Side-chain swaps in a minibinder for a BAG family chaperone regulator

The starting design is a 77-residue minibinder that lays two helices against strands and loops of its target, BAG family molecular chaperone regulator 1 from Caenorhabditis elegans.

Target sequence: MKVNVSCSSVQTTIDILEENQGEDESILTLGQLRDRIATDNDVDVETMKLLHRGKFLQGADDVSLSTLNFKENDKIIVMGGKNALVDDAGFKMLMQYEKHNLSNLQKAYDLNLRDVADLERGFLEKPKQVEMGKKLEKKVKYFNEEAERHLETLDGMNIITETTPENQAKRNREKRKTLVNGIQTLLNQNDALLRRLQEYQSVLNGDIPE

Starting design: SQAEQEIAELKEEMANLVRNYKNQLRNLQRTLQQLKEEGPTAQTIAEAAQTREQMAQVQQAIPEAIQEAEAEIAALQ

Predicted structure:
Amino acid sequence: MKVNVSCSSVQTTIDILEENQGEDESILTLGQLRDRIATDNDVDVETMKLLHRGKFLQGADDVSLSTLNFKENDKIIVMGGKNALVDDAGFKMLMQYEKHNLSNLQKAYDLNLRDVADLERGFLEKPKQVEMGKKLEKKVKYFNEEAERHLETLDGMNIITETTPENQAKRNREKRKTLVNGIQTLLNQNDALLRRLQEYQSVLNGDIPE
Amino acid sequence: SQAEQEIAELKEEMANLVRNYKNQLRNLQRTLQQLKEEGPTAQTIAEAAQTREQMAQVQQAIPEAIQEAEAEIAALQ
Repeated sequence: MKVNVSCSSVQTTIDILEENQGEDESILTLGQLRDRIATDNDVDVETMKLLHRGKFLQGADDVSLSTLNFKENDKIIVMGGKNALVDDAGFKMLMQYEKHNLSNLQKAYDLNLRDVADLERGFLEKPKQVEMGKKLEKKVKYFNEEAERHLETLDGMNIITETTPENQAKRNREKRKTLVNGIQTLLNQNDALLRRLQEYQSVLNGDIPE
Repeated sequence: SQAEQEIAELKEEMANLVRNYKNQLRNLQRTLQQLKEEGPTAQTIAEAAQTREQMAQVQQAIPEAIQEAEAEIAALQ
């Protein structure tokens, strides 16, 4: 079932009361609805209120949405819920770091993946393949070094101070965790790519043409 | 008739929904007035802008609800 969420002049559509496989978490309870809307719109879930048909949605987070008489294309207006995330210095540091330092990390991995795949096609003469394999190994290892430096930087960021509200501190930690998890995923993929390249290099080194 | 009863129920539901939205507008107006009395700061200016935007969203919801209810009533006639 689709509902239309209106927040700060922005309207979006979300699916509720559906179980989707391989996508975002299902939205079946009032708590799940609140969390999705707060995350999607960068609002404070603790102070946010949701207006449905002129009344605020009431109830505990475990209340099933099926009991609340939603109709297809009903409007939900987001009210209250200060958006402190944009003004917070720690969160701003994380956003700027993501934008300026991490945005190219996926592209660097994708390029290394492509170059290894091209090498494995075997179009080059074997001496040139051996030379290119050594160059690619350096690039793939450099990616690991760069990604590890990003993890160290994120771990050392002062994203929470004694004056940071508890809700904001939780959101700052979750944002950092999301960035760290993303980098770890790329590191795992790049480790697999390095092993794949080294296996191919072993085949090349064991085959010495005359 | 059943159609006449359904139309009466839709009209009552529409009136309640409009009343609920109007109540929310009054609350937002009080919030806006309180922010004006606190005086201009970066925070009160930002909160006032958010409040005005929420008022606009609620104000727009009223004619949309009326139009929807009128369309449902017309379908029963």

On the binder's first helix, Glu13 and Leu17 meet the target's Arg53, while Asn20, Tyr21 and Gln24 cover the target stretch from Leu51 to Phe56, and Leu28 rests on target Met79. On the second helix, Glu53, Gln54 and Gln57 lie along target Ser6, Ser8, Ser9, Ile77 and Met79, and Glu64 forms a salt bridge with target Lys75. All structures and binding effects here are computed, and only experiments could confirm them. Each step starts from the best design so far and is judged against it.

1. Q: Ala61, on the binder's second helix, only grazes target Ile77. What does swapping Ala61 to Leu do? A: Predicted binding is about the same, so alanine stays. Leucine does settle against Ile77, but the binder shifts, gaining contacts near its Thr41 while its Tyr21 and Gln24 lose touch with target Leu51. The gains and losses may cancel.

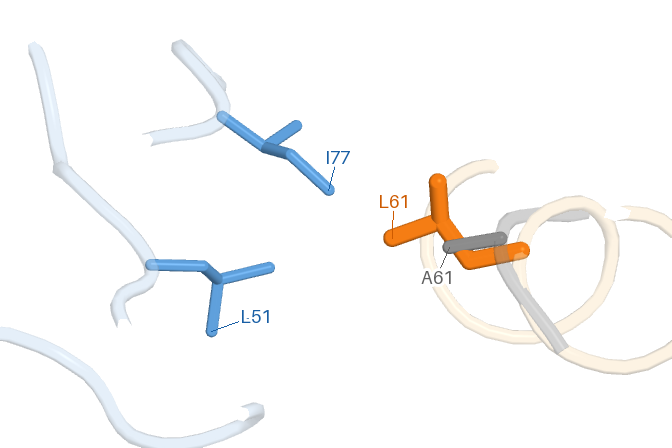
Ala61 to Leu beside target Leu51 and Ile77, with the old side chain in gray, the new one in orange and target residues in blue. Each close-up shows one of several predicted models, with close polar atoms joined by dashes; a bond that most other predictions lack is treated as absent in the text.

2. Q: Binder Glu53 touches target Ser8 and hydrogen-bonds to the backbone of Ser9, while binder Ala69 has no steady partner. What follows from Glu53 to Asp together with Ala69 to Tyr? A: The pair is predicted to improve binding, and both swaps carry forward. Asp53 hydrogen-bonds to target Ser9, and the much longer Tyr69 reaches target Arg53 with a hydrogen bond. Either could help, and this step alone cannot separate them.

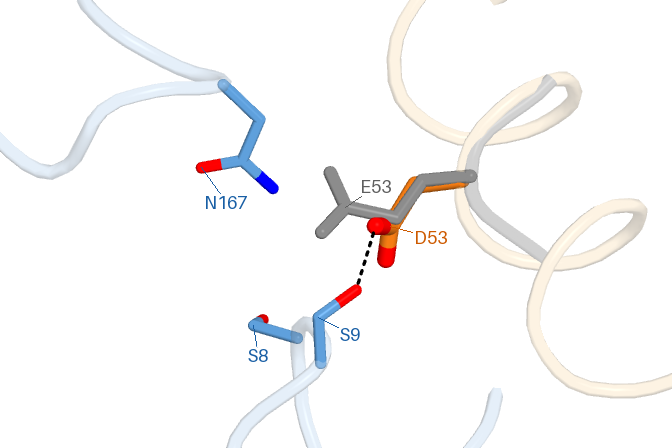
Glu53 to Asp beside target Ser8, Ser9 and Asn167.

3. Q: Binder Glu13 now forms a salt bridge with target Lys71, and binder Glu68 makes no lasting contact. How does the design fare with Glu13 to Trp and Glu68 to Thr? A: Together they are predicted to impair binding, and neither is kept. The binder sits differently, with Trp13 against target Arg53 and Gly54 and Thr68 brushing the strand around target Val78. Losing the salt bridge, or negative charge generally, may be the cost.

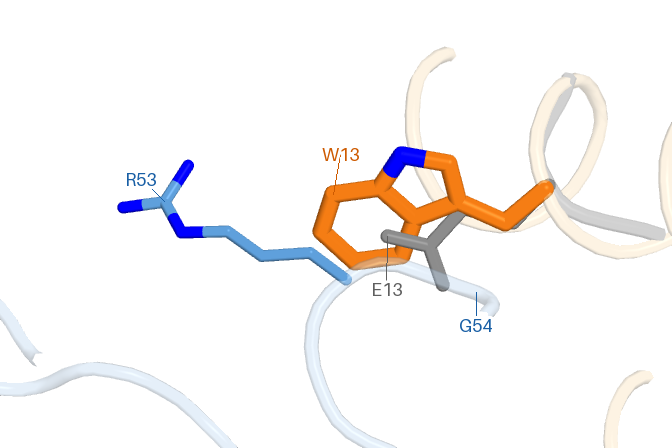
Glu13 to Trp with target Arg53 and Gly54.

4. Q: On the second helix, Gln50 lightly touches target Gly80 and Gly81, and Glu72 just reaches target Lys71. What about Gln50 to Tyr with Glu72 to Tyr? A: Binding is predicted to be severely impaired, so both swaps are dropped. The binder can no longer be placed reliably, which leaves no contacts to show which ring is responsible.

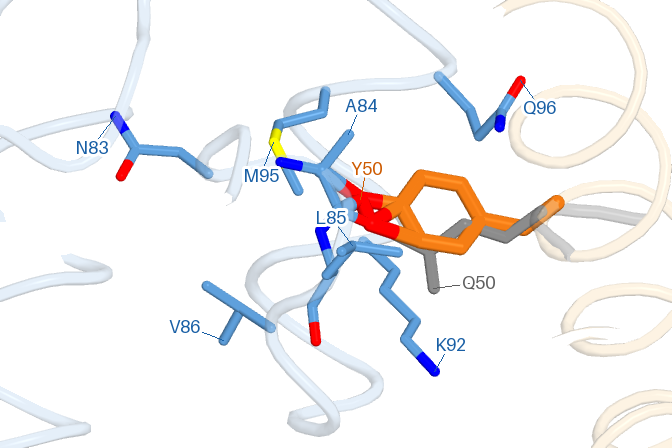
Gln50 to Tyr, with target residues including Leu85, Val86 and Met95.

5. Q: Binder Asp53 hydrogen-bonds to target Ser9. What happens on returning Asp53 to Glu while Tyr69 remains? A: The prediction hardly moves, and Asp53 stays. Glutamate again meets target Ser8 and the backbone of Ser9. Since either acid serves, the gain in step 2 probably comes mainly from Tyr69.

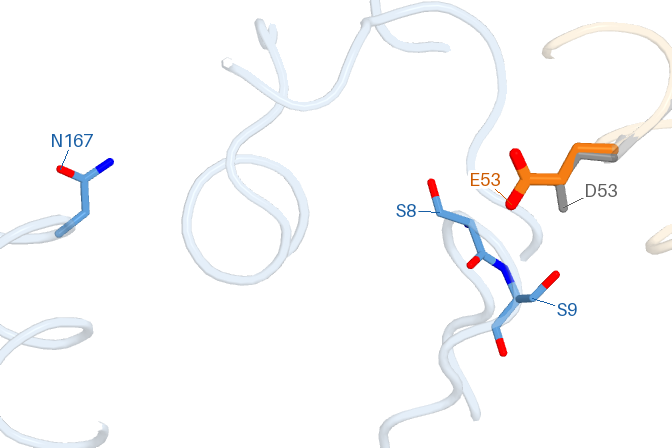
Asp53 to Glu near target Ser8, Ser9 and Asn167.

6. Q: Binder Gln57 hydrogen-bonds to target Ser6 and lies against Ile77, both in strands. What comes of Gln57 to Trp? A: Predicted binding is little changed, and glutamine is retained. Tryptophan lies against target Lys49, Phe56 and Gln58 in a different binding arrangement, so this result does not show that a large ring fits the original site.

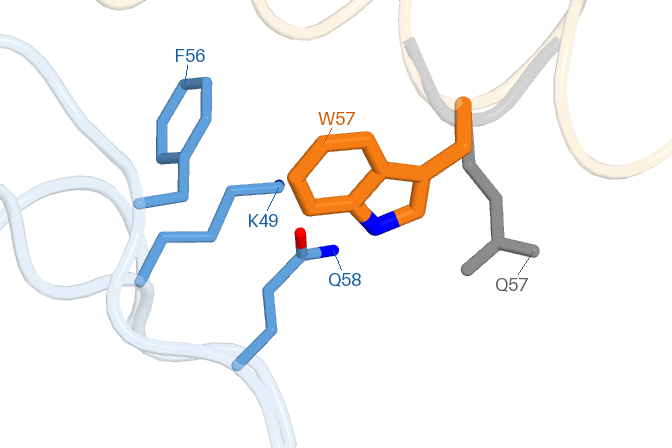
Gln57 to Trp with target Lys49, Phe56 and Gln58.

7. Q: Val58, on the binder's second helix, sits just within reach of target Leu51, Ile77 and Met79. What is the effect of Val58 to Glu? A: The swap is predicted to impair binding and is set aside. The binder takes another position, where Glu58 hydrogen-bonds to target Gln58. A charge is probably unwelcome among valine's hydrophobic neighbours, where it would have to shed water.

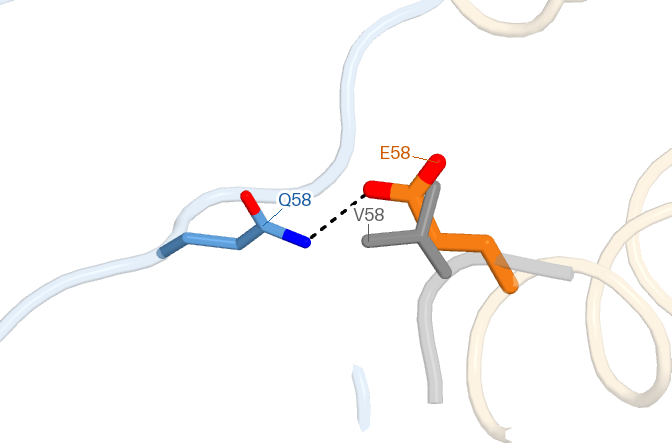
Val58 to Glu in the binder, with the target's Gln58.

8. Q: Binder Ala42 has no regular contact, and binder Asp53 bonds to target Ser9. What if Ala42 to Glu accompanies Asp53 to Glu? A: The pair leaves predicted binding about level and is not adopted. In a shifted pose, Glu42 forms a salt bridge with target Lys92, and Glu53 engages target Ser8 and Ser9. The new bridge may be too exposed to water to add much.

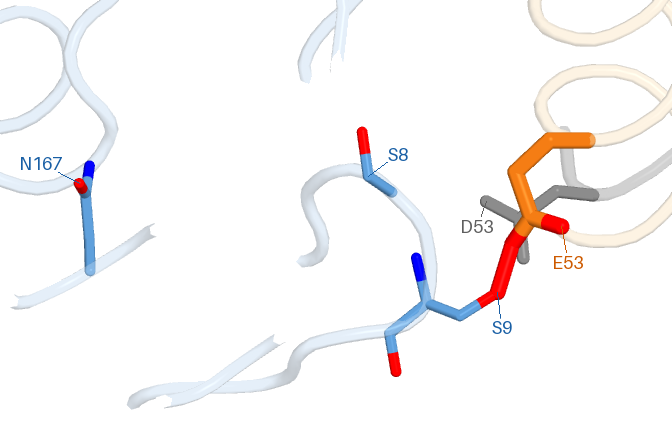
Asp53 to Glu alongside target Ser8, Ser9 and Asn167.

9. Q: Leu28, on the first helix, rests against target Met79. How does Leu28 to Glu turn out? A: It is predicted to impair binding, so leucine remains. Glutamate still touches Met79, but the binder shifts, its Gln24 leaves target Leu51, and its Tyr69 loses the bond to target Arg53. Methionine's greasy side chain likely prefers a nonpolar partner.

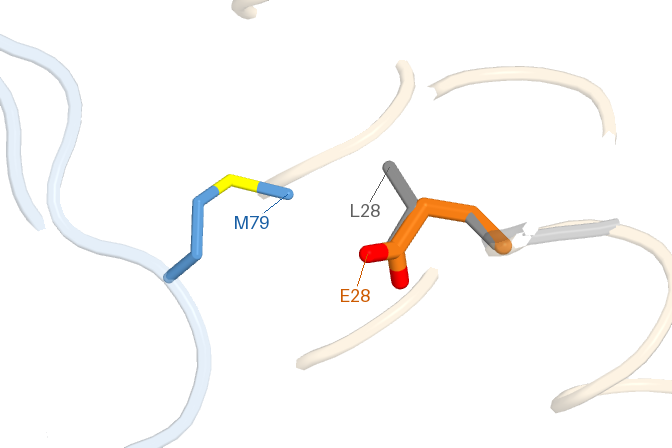
Leu28 to Glu beside target Met79.

10. Q: Neither Ala42 nor Ile45, early in the binder's second helix, holds a steady contact. What do Ala42 to Gln and Ile45 to Trp bring? A: No clear difference in binding is predicted, and neither swap is carried on. The pose shifts and adds contacts at target Ser8 and Ser9, but neither new side chain finds a partner, which may explain the indifference.

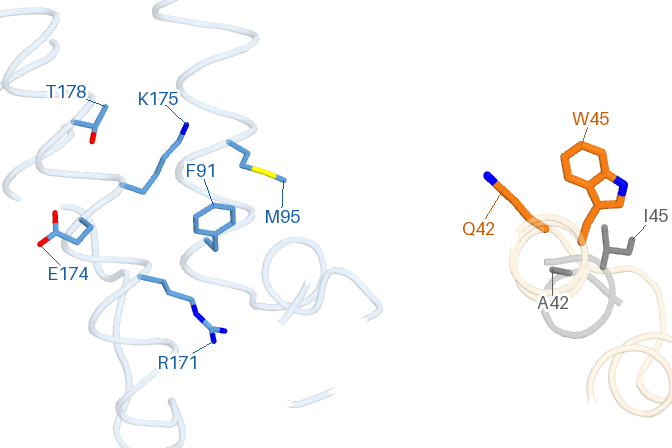
Ala42 to Gln and Ile45 to Trp, with target residues including Phe91, Met95 and Arg171.

11. Q: Binder Gln24 lies against target Leu51 and Phe56 and hydrogen-bonds to the backbone of Gly54. What does Gln24 to Tyr do? A: This swap is predicted to impair binding greatly and is rejected. No dependable pose emerges. Plausibly, a rigid ring cannot reproduce the close fit and backbone bond of the slimmer, more flexible glutamine.

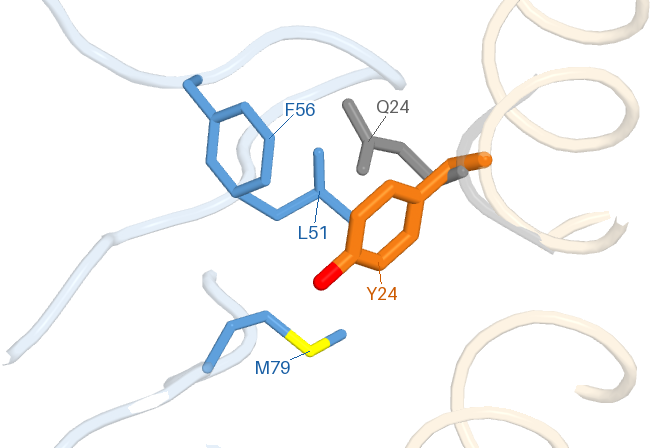
Gln24 to Tyr with target Leu51, Phe56 and Met79.

12. Q: Binder Ile45 has no settled contact with the target. What about Ile45 to Tyr on its own? A: Modelled binding holds about steady, and isoleucine stays. Tyrosine finds no partner either, although binder Gln50 and Gln54 gain hydrogen bonds to the target backbone from Gly80 to Lys82. Position 45 appears to lie outside the working interface.

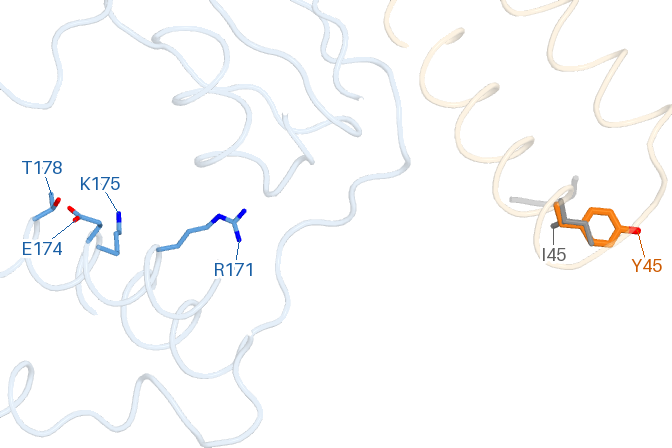
Ile45 to Tyr with target Arg171, Glu174, Lys175 and Thr178.

13. Q: Binder Gln50 skims target Gly80 and Gly81. What results from Gln50 to His? A: Binding is predicted to be much as before, so glutamine is kept. His50 and binder Ala46 meet target Val86, and binder Ala49 meets target Met95. Binder Arg52, however, comes close to target Lys99, and repulsion between them may offset the added contact.

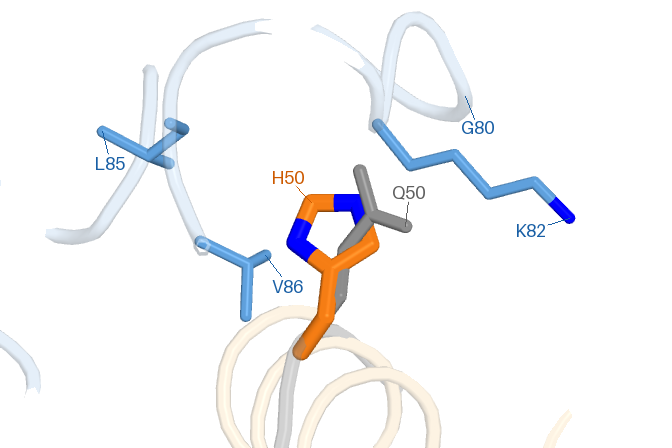
Gln50 to His near target Gly80, Lys82, Leu85 and Val86.

14. Q: Glu68, on the binder's second helix, has no consistent target partner. What happens with Glu68 to Arg? A: The charge reversal is predicted to impair binding sharply and is discarded. The binder has no trustworthy placement, so contacts cannot explain the result. One possibility is longer-range repulsion from target Arg53, Lys71 and Lys75.

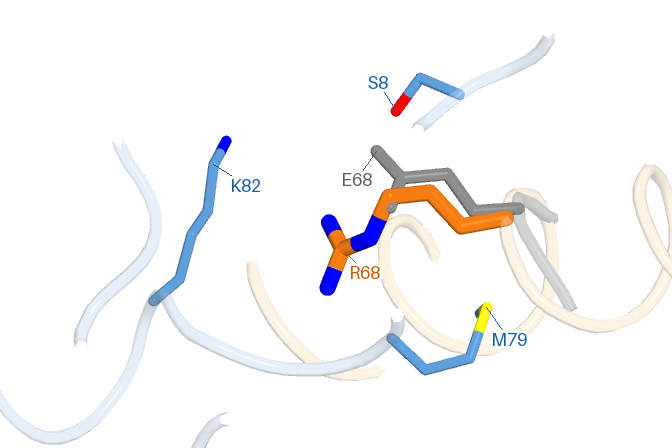
Glu68 to Arg with target Ser8, Met79 and Lys82.

15. Q: Gln29, on the first helix, makes no stable contact, and binder Asp53 bonds to target Ser9. How do Gln29 to Glu and Asp53 to Glu fare together? A: They are roughly neutral for predicted binding, and neither is taken up. The pose shifts, Glu29 stays unengaged, and Glu53 meets target Ser8 and Ser9. Extra negative charge does not seem to help just anywhere.

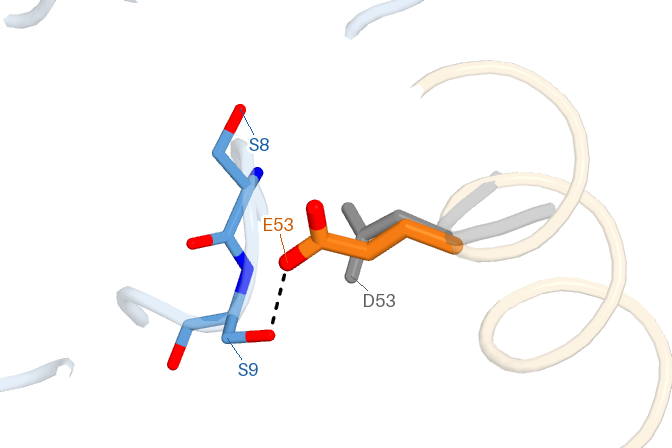
Asp53 to Glu beside target Ser8 and Ser9.

16. Q: Leu17, on the first helix, leans on Arg53 in a target loop. What follows from Leu17 to Asp? A: The swap is predicted to improve binding greatly, giving a new best design so far. Aspartate keeps the contact with Arg53 and adds a salt bridge, while a shift in pose brings binder Asp53 against target Ser8. The likely reason is that an acid answers arginine's positive charge, which leucine cannot do.

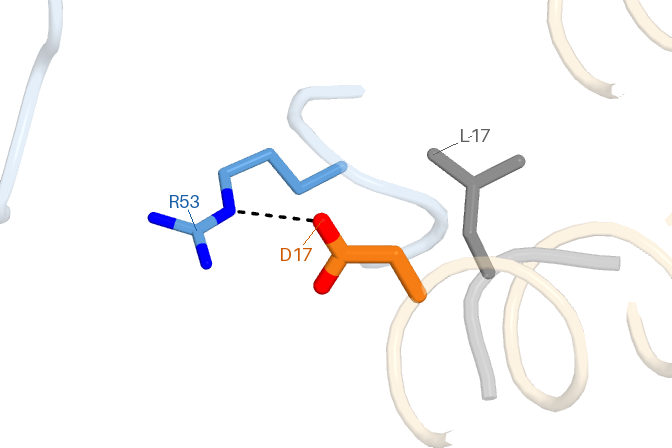
Leu17 to Asp beside target Arg53.

17. Q: Gln54, on the second helix, sits against target Met79. What does Gln54 to Asp change? A: Binding is predicted to improve slightly, and the swap is kept. Asp54 still touches Met79, while binder Gln50 now meets target Lys82 and binder Gln57 bonds to the backbone of target Ser9. The shorter side chain may let its neighbours settle closer.

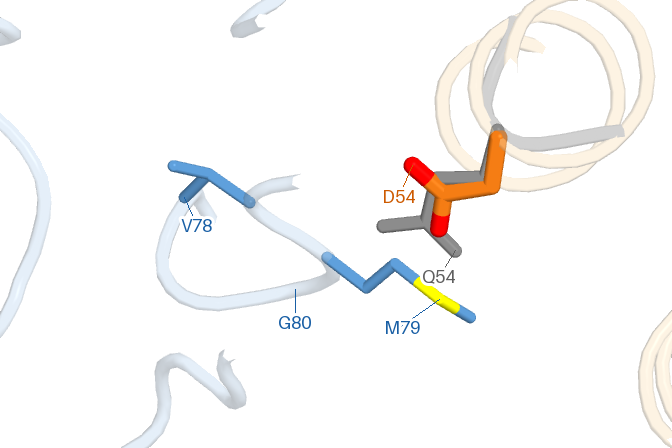
Gln54 to Asp with target Val78, Met79 and Gly80.

18. Q: Binder Glu72 makes only glancing contact with target Lys71. What is the effect of Glu72 to Lys? A: Predicted binding is essentially unchanged, and glutamate stays. Lysine has no steady partner, while binder Glu13 and Asp17 both form salt bridges with target Arg53. Position 72 is probably too peripheral for its charge to matter much.

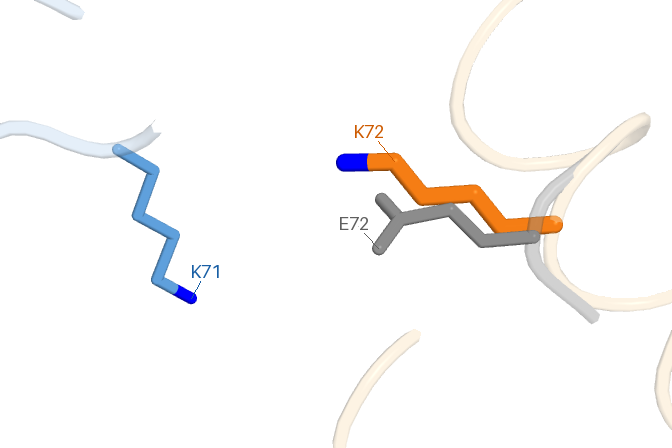
Glu72 to Lys near target Lys71.

The best design overall comes from step 17 and carries Leu17 to Asp, Glu53 to Asp, Gln54 to Asp and Ala69 to Tyr. It is predicted to bind far better than the start, with a confidently modelled interface.

Final design: SQAEQEIAELKEEMANDVRNYKNQLRNLQRTLQQLKEEGPTAQTIAEAAQTRDDMAQVQQAIPEAIQEYEAEIAALQ

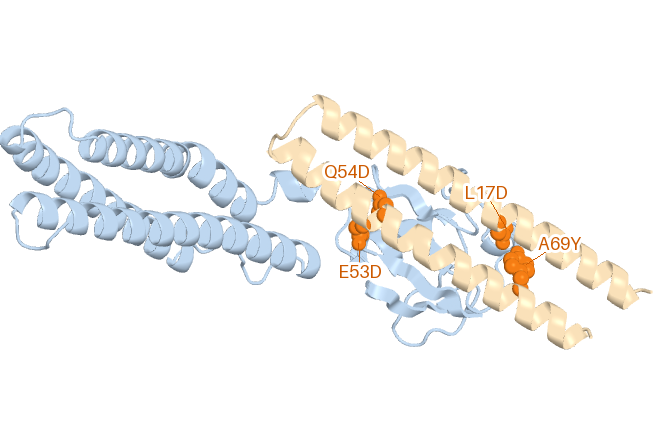
The whole final complex, with the target in pale blue, the binder in pale orange and side chains that differ from the start as orange spheres.

What, then, does this target want? The predictions most clearly favor an acid at binder position 17, facing target Arg53, and probably tyrosine at 69, although neither the salt bridge nor the tyrosine's hydrogen bond persists in the final model. They favor glutamine at 24, beside target Leu51, Gly54 and Phe56, and nonpolar side chains over glutamate at 28 and 58, near target Met79. A short aspartate is slightly preferred at 54, even though it also touches Met79, and either acid serves at 53.

The final model also has binder Asn20 and Tyr21 on the loop around target Gly54, binder Gln57 spanning target Ser6 and Ile77, and binder Glu13, Asp53 and Glu64 paired with target Lys71, Lys82 and Lys75, respectively. The predictions argue against tyrosine at 24, arginine at 68, and the pairings of Trp13 with Thr68 and Tyr50 with Tyr72, while larger side chains at 42 and 45 offer little. Overall, they favor a binder that keeps the target's hydrophobic patch covered and sets acids opposite the basic residues around it.